The part of the target that the binder covers is a mostly greasy, strongly aromatic surface built from helices and a loop near the C-terminal end of the chain. Phenylalanine, tyrosine and tryptophan side chains line much of it, prolines and a leucine sit along one side, and a few basic residues at its edges offer charge. The target is the C-terminal domain of DnaA, the chromosomal replication initiator protein, from Chitinophaga. DnaA starts chromosome replication in bacteria, and this domain recognizes DNA. Everything below, structures and outcomes alike, was computed; nothing was measured in the lab.

Target sequence: MKRKRKIHGQLENDFADQVVDTICHALQLRKEMLFSGRNDKYVACARQVICYVLIRFFNVTFAQAGKSLNRSRPAVYYNLNEATKHFTVADYIFMEQWHKITPVLPGLKAKILP

Starting binder sequence: SKSKIQREFNEKMSKLIEKMIEAMDEYMRRMRRRKGGGSEEEEEEEESEFEKKWKKYGKEQEEAFQEYMRRKREAQ

Computed backbone of the complex, before any changes:
């Protein structure tokens, strides 16, 4: 019981953190900027891109996505809604970040498999 | 018109994003099923197919965005 839960939870935590690390690297951002209260457009968009990837592509839980970004579950939901709006209006900063990160996502799939 | 340009972009982008999500979901589902019995050659072929689709969809998203920006500028 304890080992199974710890291993399962640890793998999900590690993967979500790896997604954040990988996206930060692709966007040339320090991870600390995401954790802060900084709300400049580039950093805010990066949080939105990351939330979208974690939830829509990798089905990470809202709780774990929040943990990996130092944000509450409602904040993750807000960021998903903002990402949807940015896709709709083709926001320049958001779309440039999106195109930069989508090529690096396939490399993450191997890390989910044991 | 600007509304038509926006609508066509939204429709095309939405379809391409769904295709990427579906490709990732299918790839991960197949890898999970084969964890106990696939050959190395079959794994490499499936990974190559997935990466080809992913690259294709990503390129089409970039092209759609660039076309949207071009049409938006011309409509001004």
């Amino acid at each position: 019981m304890k080992r199974k839960r710890k291993i399962h939870g640890q793998l999900e935590n590690d993967f979500a953190d790896q997604v954040v690390d990988t996206i930060c690297h692709a966007l040339q951002l320090r991870k600390e900027m995401l954790f802060s209260g900084r709300n400049d457009k580039y950093v805010a968009c990066a949080r939105q891109v990351i939330c979208y990837v974690l939830i829509r592509f990798f089905n990470v839980t809202f709780a774990q996505a929040g943990k990996s970004l130092n944000r509450s579950r409602p904040a993750v939901y807000y960021n998903l809604n903002e990402a949807t709006k940015h896709f709709t209006v083709a926001d320049y900063i958001f779309m440039e970040q999106w195109h930069k990160i989508t090529p690096v996502l396939p490399g993450l799939k191997a890390k989910i498999l044991p | 018109s600007k509304s038509k340009i926006q609508r066509e972009f939204n429709e095309k982008m939405s379809k391409l994003i769904e295709k990427m999500i579906e490709a990732m979901d299918e790839y991960m589902r197949r890898m999970r099923r084969r964890k106990g019995g696939g050959s190395e050659e079959e794994e490499e072929e499936e990974e190559s197919e997935f990466e080809k689709k992913w690259k294709k969809y990503g390129k089409e998203q970039e092209e759609a965005f660039q076309e949207y920006m071009r049409r938006k500028r011309e409509a001004q």

The binder was a 76-residue minibinder: two helices joined by a glycine-rich loop. In the starting model, helix 1 ran across the aromatic surface. Its Phe9 and Asn10 met the target's Ala90 and Thr88, its Met13 met Met95, and its Ile17 reached Tyr52, Phe57 and Phe87. Farther along, binder residues Met20, Ile21 and Met24 covered the target's Phe57 and Phe58, while binder Glu18 paired with target Arg56. On helix 2, Trp54 lay against the target's Phe57, Leu105 and Pro106, and Phe65 sat among Ala90, Tyr92, Met95 and His99. This design was the first incumbent, and each round's mutations were made together on the incumbent of the moment.

The first round combined M20Q, W54D and M69Q. The trio was predicted to destabilize the complex strongly, and the starting design stayed the incumbent. Before the change, the binder's Met20 lay on target Phe57, and its Trp54 covered Phe57, Leu105 and Pro106 while hydrogen-bonding to the backbone of Thr102. Met69 made only marginal contact with Tyr92. The mutant gave no reliable pose, so there were no new contacts to read. A likely reason is that a charged Asp is poorly suited to the greasy patch that Trp54 had filled, though the round did not separate the three mutations.

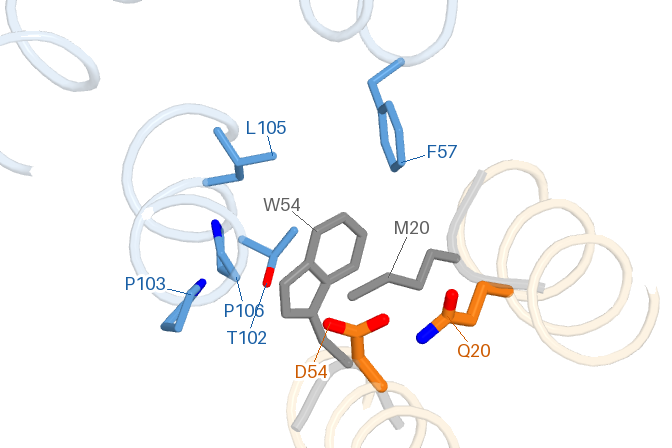
W54D and M20Q, laid onto the earlier design's pose near the target's Phe57, Thr102, Pro103, Leu105 and Pro106, with old side chains gray, new ones orange and target residues blue. Throughout, dashed lines are the polar contacts of just the one model drawn; the text goes by what most predictions agree on, which may be fewer bonds.

Next came I21L, Q61D and E62Q. The predicted effect was strongly negative, so the incumbent was kept. Leu21 held the same neighbors as Ile21, target Arg56 and Phe57. Asp61 kept the hydrogen bond to Trp98 and added one to His99, and Gln62 stayed against His99. Elsewhere, binder Met13 traded Met95 for Phe87, Met20 gained Thr102, and Ile17 lost Tyr52. These shifts look too modest to account for so large a drop.

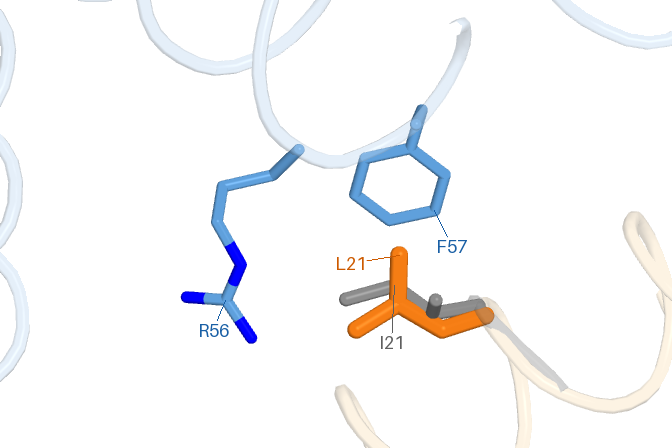
I21L beside the target's Arg56 and Phe57.

Y27Q, E51W and Y68Q were then tried together. This round was predicted to destabilize the complex, and the starting design remained the incumbent. Binder Tyr27 had rested on target Lys109 and Glu51 had formed a salt bridge with it. Gln27 held nothing steadily, and Trp51 turned to Pro106 instead. Glu47 also let go of Lys109, while Gln68 kept Tyr68's contact with Ala90. New contacts from binder Phe9 and Met13 to Phe87 did not make up the difference. The loss of opposite charge facing Lys109 probably contributed.

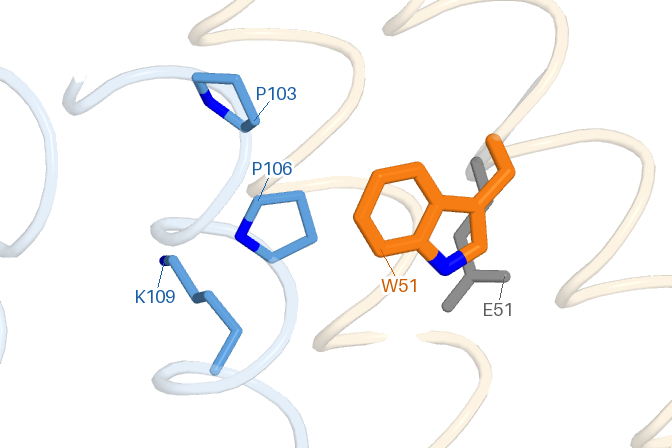
E51W beside the target's Pro103, Pro106 and Lys109.

The following round brought N10F, M31R and M69K. It was predicted to stabilize the complex, and the triple mutant became the new incumbent. Asn10 had touched only target Thr88, whereas Phe10 covered both Thr88 and Phe87, and Lys69 settled against Tyr92. Arg31 lost Met31's contact with Leu113. Neighboring binder residues gained ground too: Phe9 reached Met95, Met13 reached Phe87 and Ile17 reached Trp98. The larger aromatic side chain at position 10 plausibly suited this greasy area better than Asn, but the credit can't be assigned to one mutation.

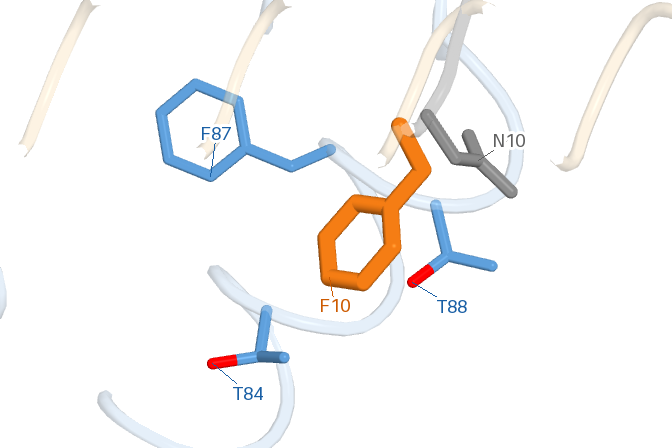
N10F beside the target's Thr84, Phe87 and Thr88.

On that background, M24F, K35R and S48E were introduced. The predicted effect was negative, and the incumbent did not change. Phe24 kept Met24's contact with target Phe58, Arg35 gained one with Pro114, and position 48 touched nothing steadily before or after. Binder Glu18 even regained its salt bridge with Arg56. Nothing in these contacts explains the decline.

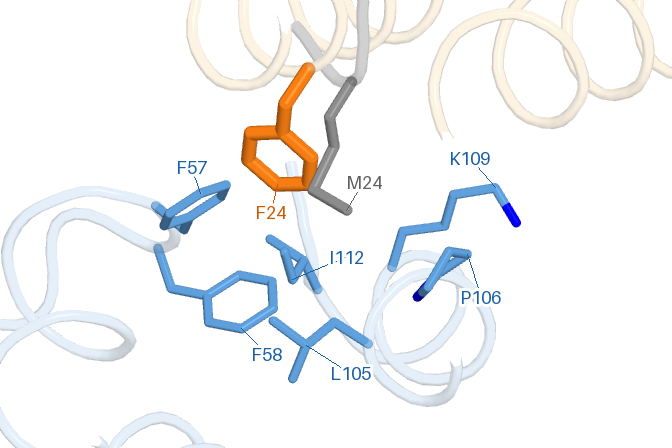
M24F beside the target's Phe57, Phe58, Leu105, Pro106, Lys109 and Ile112.

Q6N, I17L and K69R made up the next set. Together they were predicted to be strongly destabilizing, so the incumbent stood. In it, binder Gln6 sat on target Thr88 and Val89, Ile17 on Phe57, Phe87 and Trp98, and Lys69 on Tyr92. The mutant's pose could not be trusted, which leaves the contacts silent on the cause. All three replacements were conservative, and none can be singled out.

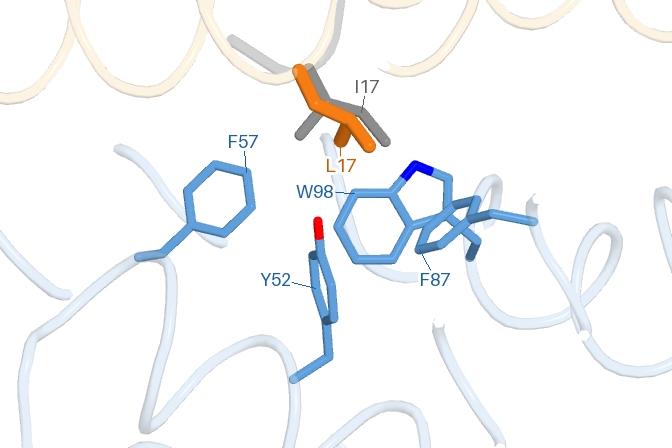
I17L beside the target's Tyr52, Phe57, Phe87 and Trp98.

A round of E18Q, I21M and E62D followed. The model predicted a large destabilization, and the incumbent was retained. Residue 18 had no steady partner either way. Met21 kept Phe57 and added Arg56, but Asp62 only grazed His99, which Glu62 had covered. Binder Met13 also lost Phe87, and Ile17 lost Trp98. Asp is shorter than Glu, which may be why it covered His99 less well.

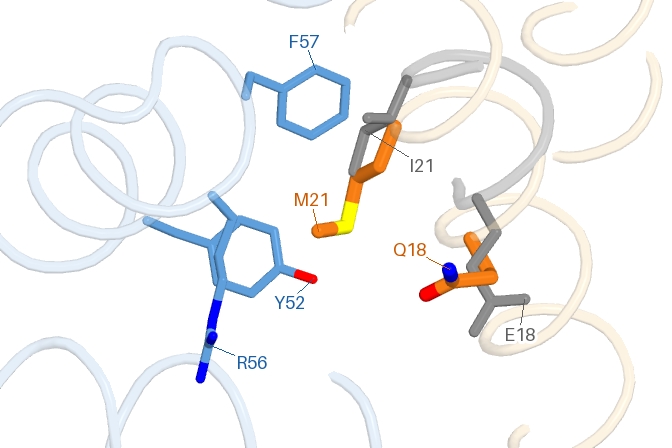
I21M and E18Q beside the target's Tyr52, Arg56 and Phe57.

I21M and E62D were tried again, this time with F9Y. Again the predicted effect was strongly negative, leaving the incumbent in place. Binder Phe9 had covered target Ala90 and Met95, Ile21 had covered Phe57, and Glu62 had met His99, but no dependable pose emerged for the mutant. Since two of the three mutations were shared with the previous failure, F9Y could not be blamed on this evidence.

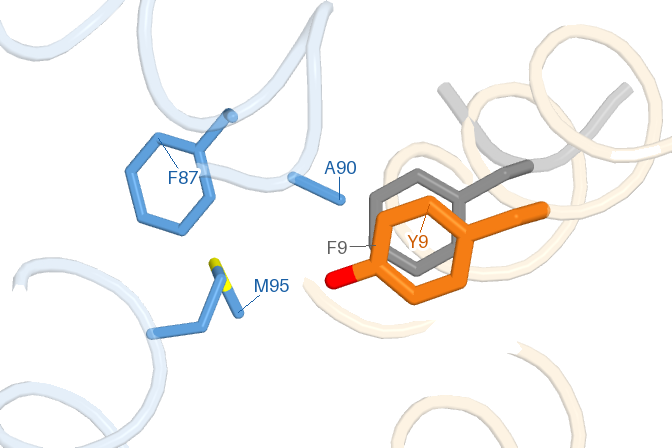
F9Y beside the target's Phe87, Ala90 and Met95.

M24V, R32Q and K69R came next. They were predicted to destabilize the complex by a wide margin, and the incumbent held. Met24 had lain on target Phe58 and Lys69 on Tyr92, while Arg32 had only brushed Leu113. The mutant had no pose worth interpreting. Val is smaller than Met and may have filled the space by Phe58 less well, although K69R had also been present in an earlier strongly negative round.

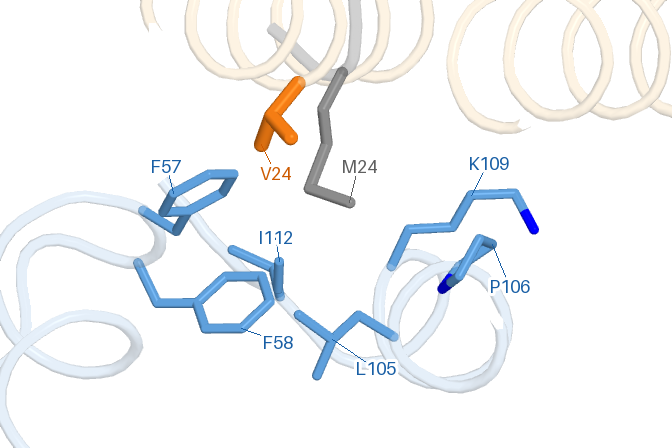
M24V beside the target's Phe57, Phe58, Leu105, Pro106, Lys109 and Ile112.

The next mutant carried I17Q, E18R and E62Y. Its predicted effect was negative, and the incumbent was not replaced. Gln17 gained a hydrogen bond to target Tyr52 and kept Phe87 and Trp98, but gave up Phe57. Arg18 found no steady partner, Tyr62 stayed on His99, and binder Phe10 lost Phe87. Polar Gln probably suited this aromatic pocket less well than greasy Ile, even with the added hydrogen bond.

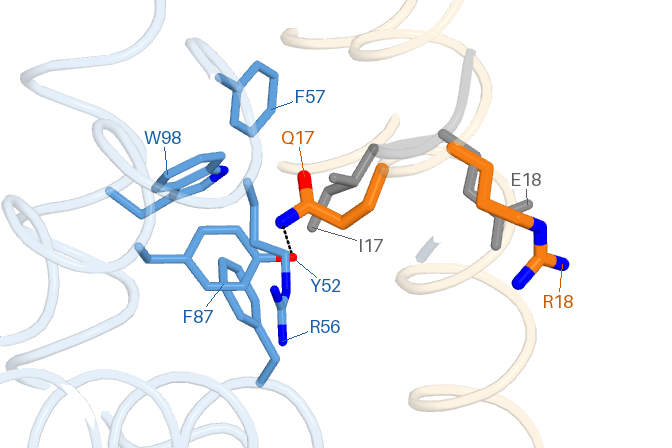
I17Q and E18R beside the target's Tyr52, Arg56, Phe57, Phe87 and Trp98.

Position 17 changed again in I17F, M28D and E62K. This combination was predicted to be far less stable, so the incumbent carried on. Phe17 kept Phe57 and gained Tyr52, but lost Phe87 and Trp98. Asp28 exchanged Met28's contact with Lys109 for a salt bridge with target Arg5 and a contact with Leu113, and Lys62 remained on His99. Binder Met13 and Met20 each lost a contact, with Met95 and Phe57 respectively. The larger Phe may have fitted less well at position 17, but the other mutations cloud the picture.

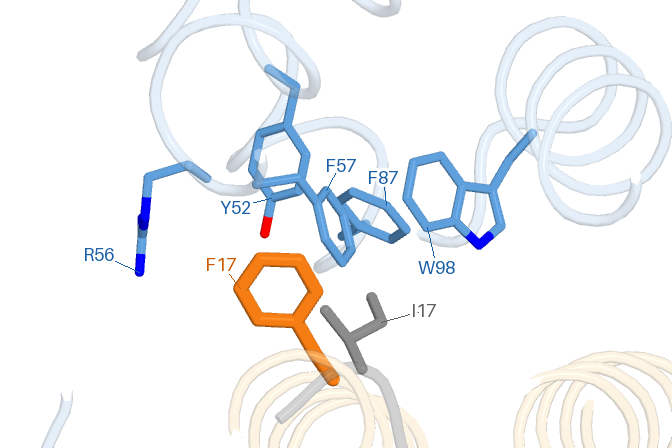
I17F beside the target's Tyr52, Arg56, Phe57, Phe87 and Trp98.

F10H, I17T and E62A were the next three. A strongly negative effect was predicted, and the incumbent survived. His10 hydrogen-bonded to target Thr88 but lost Phe87. Thr17 touched Tyr52 in place of Phe57, Phe87 and Trp98, and Ala62 hardly reached His99. Smaller or more polar side chains had replaced good surface cover at all three positions, which plausibly explains the drop.

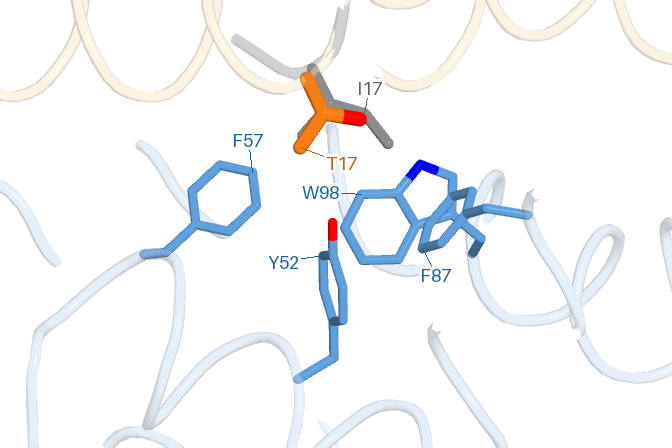
I17T beside the target's Tyr52, Phe57, Phe87 and Trp98.

Another round joined M28E, Q61S and E62R. The mutant was predicted to stabilize the complex and took over as the incumbent. Glu28 made only loose contact with target Lys109, Ile112 and Leu113. Ser61 hydrogen-bonded to Trp98 and His99 through its side chain, and to His99 through its own backbone as well, where Gln61 had bonded only to Trp98. Arg62 stayed on His99. Binder Glu18 regained its salt bridge with Arg56, Met20 reached Thr102 and Met24 reached Leu105. The extra polar and charged contacts may have helped, but no single mutation was isolated.

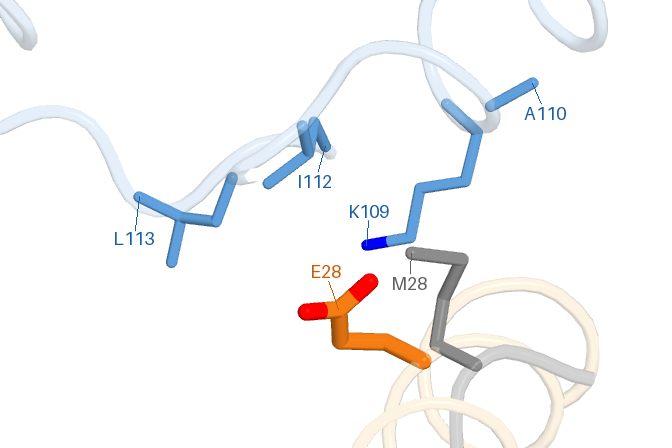
M28E beside the target's Lys109, Ala110, Ile112 and Leu113.

K4E, Q6E and M24F were placed on this new background. The complex was predicted to be less stable, and the incumbent stayed. Phe24 held all of Met24's partners: target Phe57, Phe58, Leu105 and Lys109. Residue 4 had no steady contact before or after. Glu6, however, lost Gln6's contact with Val89 and only skimmed Thr88, and binder Glu18 lost its salt bridge with Arg56. A charged Glu may suit the neighborhood of greasy Val89 less well than neutral Gln.

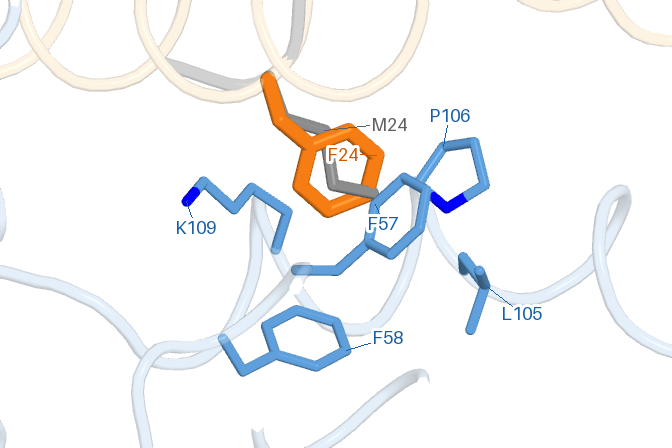
M24F beside the target's Phe57, Phe58, Leu105, Pro106 and Lys109.

The next trio was I21V, M24Y and F65D. Its predicted effect was strongly negative, and the incumbent was untouched. Binder Phe65 had sat among target Ala90, Tyr92, Met95 and His99, while Ile21 and Met24 covered the Phe57 region. No credible pose came back for the mutant. Putting a negative charge where an aromatic ring had met mostly greasy neighbors is a likely cause, though the other two mutations may have added to it.

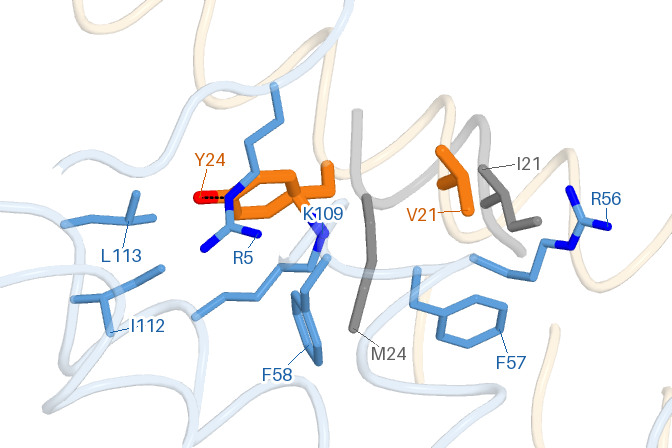
M24Y and I21V beside the target's Arg5, Arg56, Phe57, Phe58, Lys109, Ile112 and Leu113.

M13I, K35R and K52R were tested together. The prediction was essentially neutral, so the incumbent was kept. Ile13 met the same target residues as Met13, Phe87 and Met95. Positions 35 and 52 had no steady contact with either Lys or Arg. One greasy side chain had replaced another, and positive charges had been preserved, which fits the lack of change.

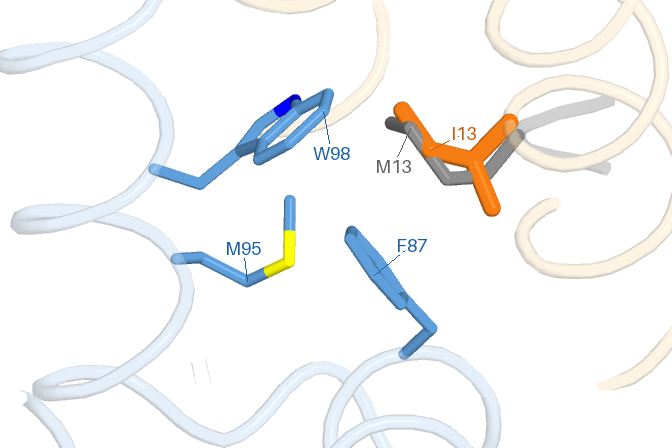
M13I beside the target's Phe87, Met95 and Trp98.

F10I, M24L and Y27T followed. They were predicted to destabilize the complex, and the incumbent remained. Ile10 kept target Thr88 but lost Phe87. Leu24 kept Phe57 and Lys109 but lost Phe58 and Leu105, and Thr27 had little left of Tyr27's contact with Lys109. Binder Gln6 gave up Val89 for a hydrogen bond to the backbone of Thr88. The reduced cover from smaller side chains at positions 10 and 27 probably mattered.

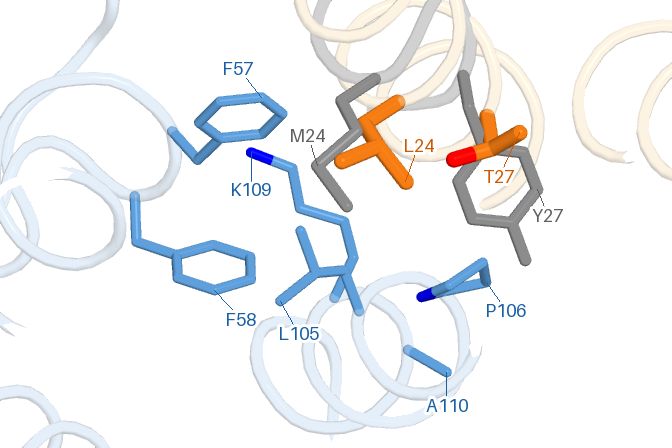
M24L and Y27T beside the target's Phe57, Phe58, Leu105, Pro106, Lys109 and Ala110.

F9Y returned in a round with F10Q and R62N. No meaningful change was predicted, and the incumbent was carried forward. Tyr9 lost Met95 but kept Ala90 and hydrogen-bonded to the backbone of target Phe87. Gln10 lost Phe87 but kept Thr88, adding a hydrogen bond to its backbone. Asn62 stayed on His99 and bonded to it through its own backbone, and binder Lys69 paired with Glu96. Losses elsewhere included Gln6 from Val89, Met13 from Phe87 and Met24 from Leu105. New polar contacts may have offset the lost greasy ones.

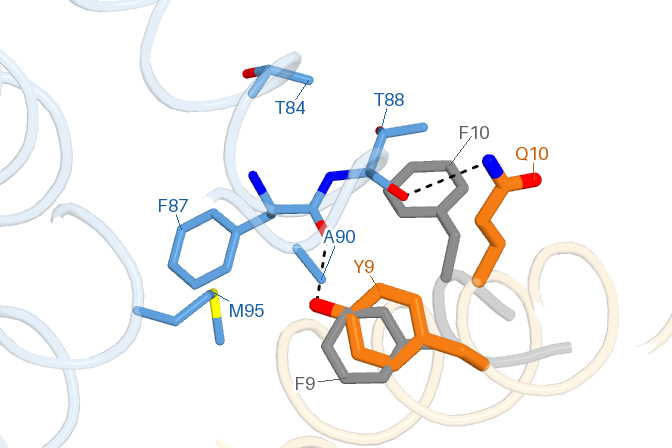
F9Y and F10Q beside the target's Thr84, Phe87, Thr88, Ala90 and Met95.

The best design overall was therefore the mutant that added M28E, Q61S and E62R to the earlier N10F, M31R and M69K. It was predicted to be far better than the starting design, with a confidently modelled interface.

Best binder sequence: SKSKIQREFFEKMSKLIEKMIEAMDEYERRRRRRKGGGSEEEEEEEESEFEKKWKKYGKESREAFQEYKRRKREAQ

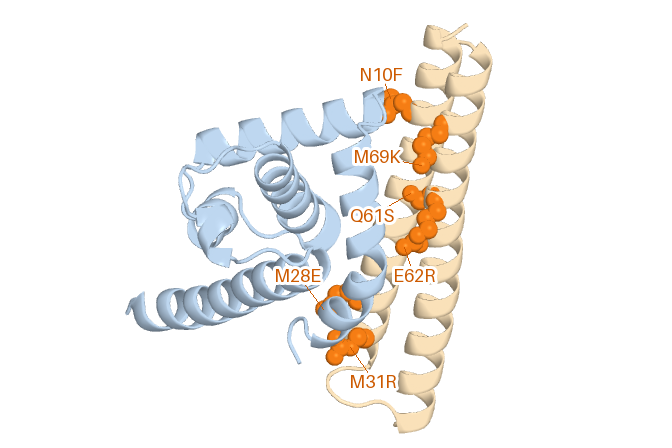
The whole final complex, with the target in pale blue, the binder in pale orange and the side chains that differ from the start as orange spheres.

The predictions favor a binder that keeps this target's aromatic surface covered with greasy side chains from both helices. On helix 1, Ile17 faces the target's Tyr52, Phe57 and Phe87, and every round that replaced it with Leu, Gln, Phe or Thr fell. Ile21, over Arg56 and Phe57, and Met24, over Phe57, Phe58, Leu105 and Lys109, showed the same pattern with every substitute tried, though always in company with other mutations. Position 13 appears more tolerant, accepting Met or Ile against Phe87 and Met95. Positions 9 and 10 have some freedom as well: Phe at both served the best design, and Tyr9 with Gln10 came out level in one round, while His10 and Ile10 appeared only in rounds that declined.

On helix 2, Trp54 and Phe65 are best kept as large aromatics. An acidic residue at either place coincided with the loss of a reliable pose, so charge in these greasy patches is the clearest thing to avoid. Near His99, Ser61 with Arg62 or Asn62 did well, whereas the rounds with the shorter Asp62 or Ala62 did badly. Contact alone was no guarantee, since Gln, Tyr and Lys at position 62 also touched His99 in rounds that fell.

At the edges, charge and polarity have a place. Glu18 can pair with target Arg56, and Tyr27 is worth keeping against Lys109, as both rounds that replaced it declined. Lys69 beside Tyr92 belongs to the best design, and its swap to Arg occurred only in failing rounds, though never alone. Glu28 is also part of the best design, but its own contacts are loose and its separate contribution remains unknown.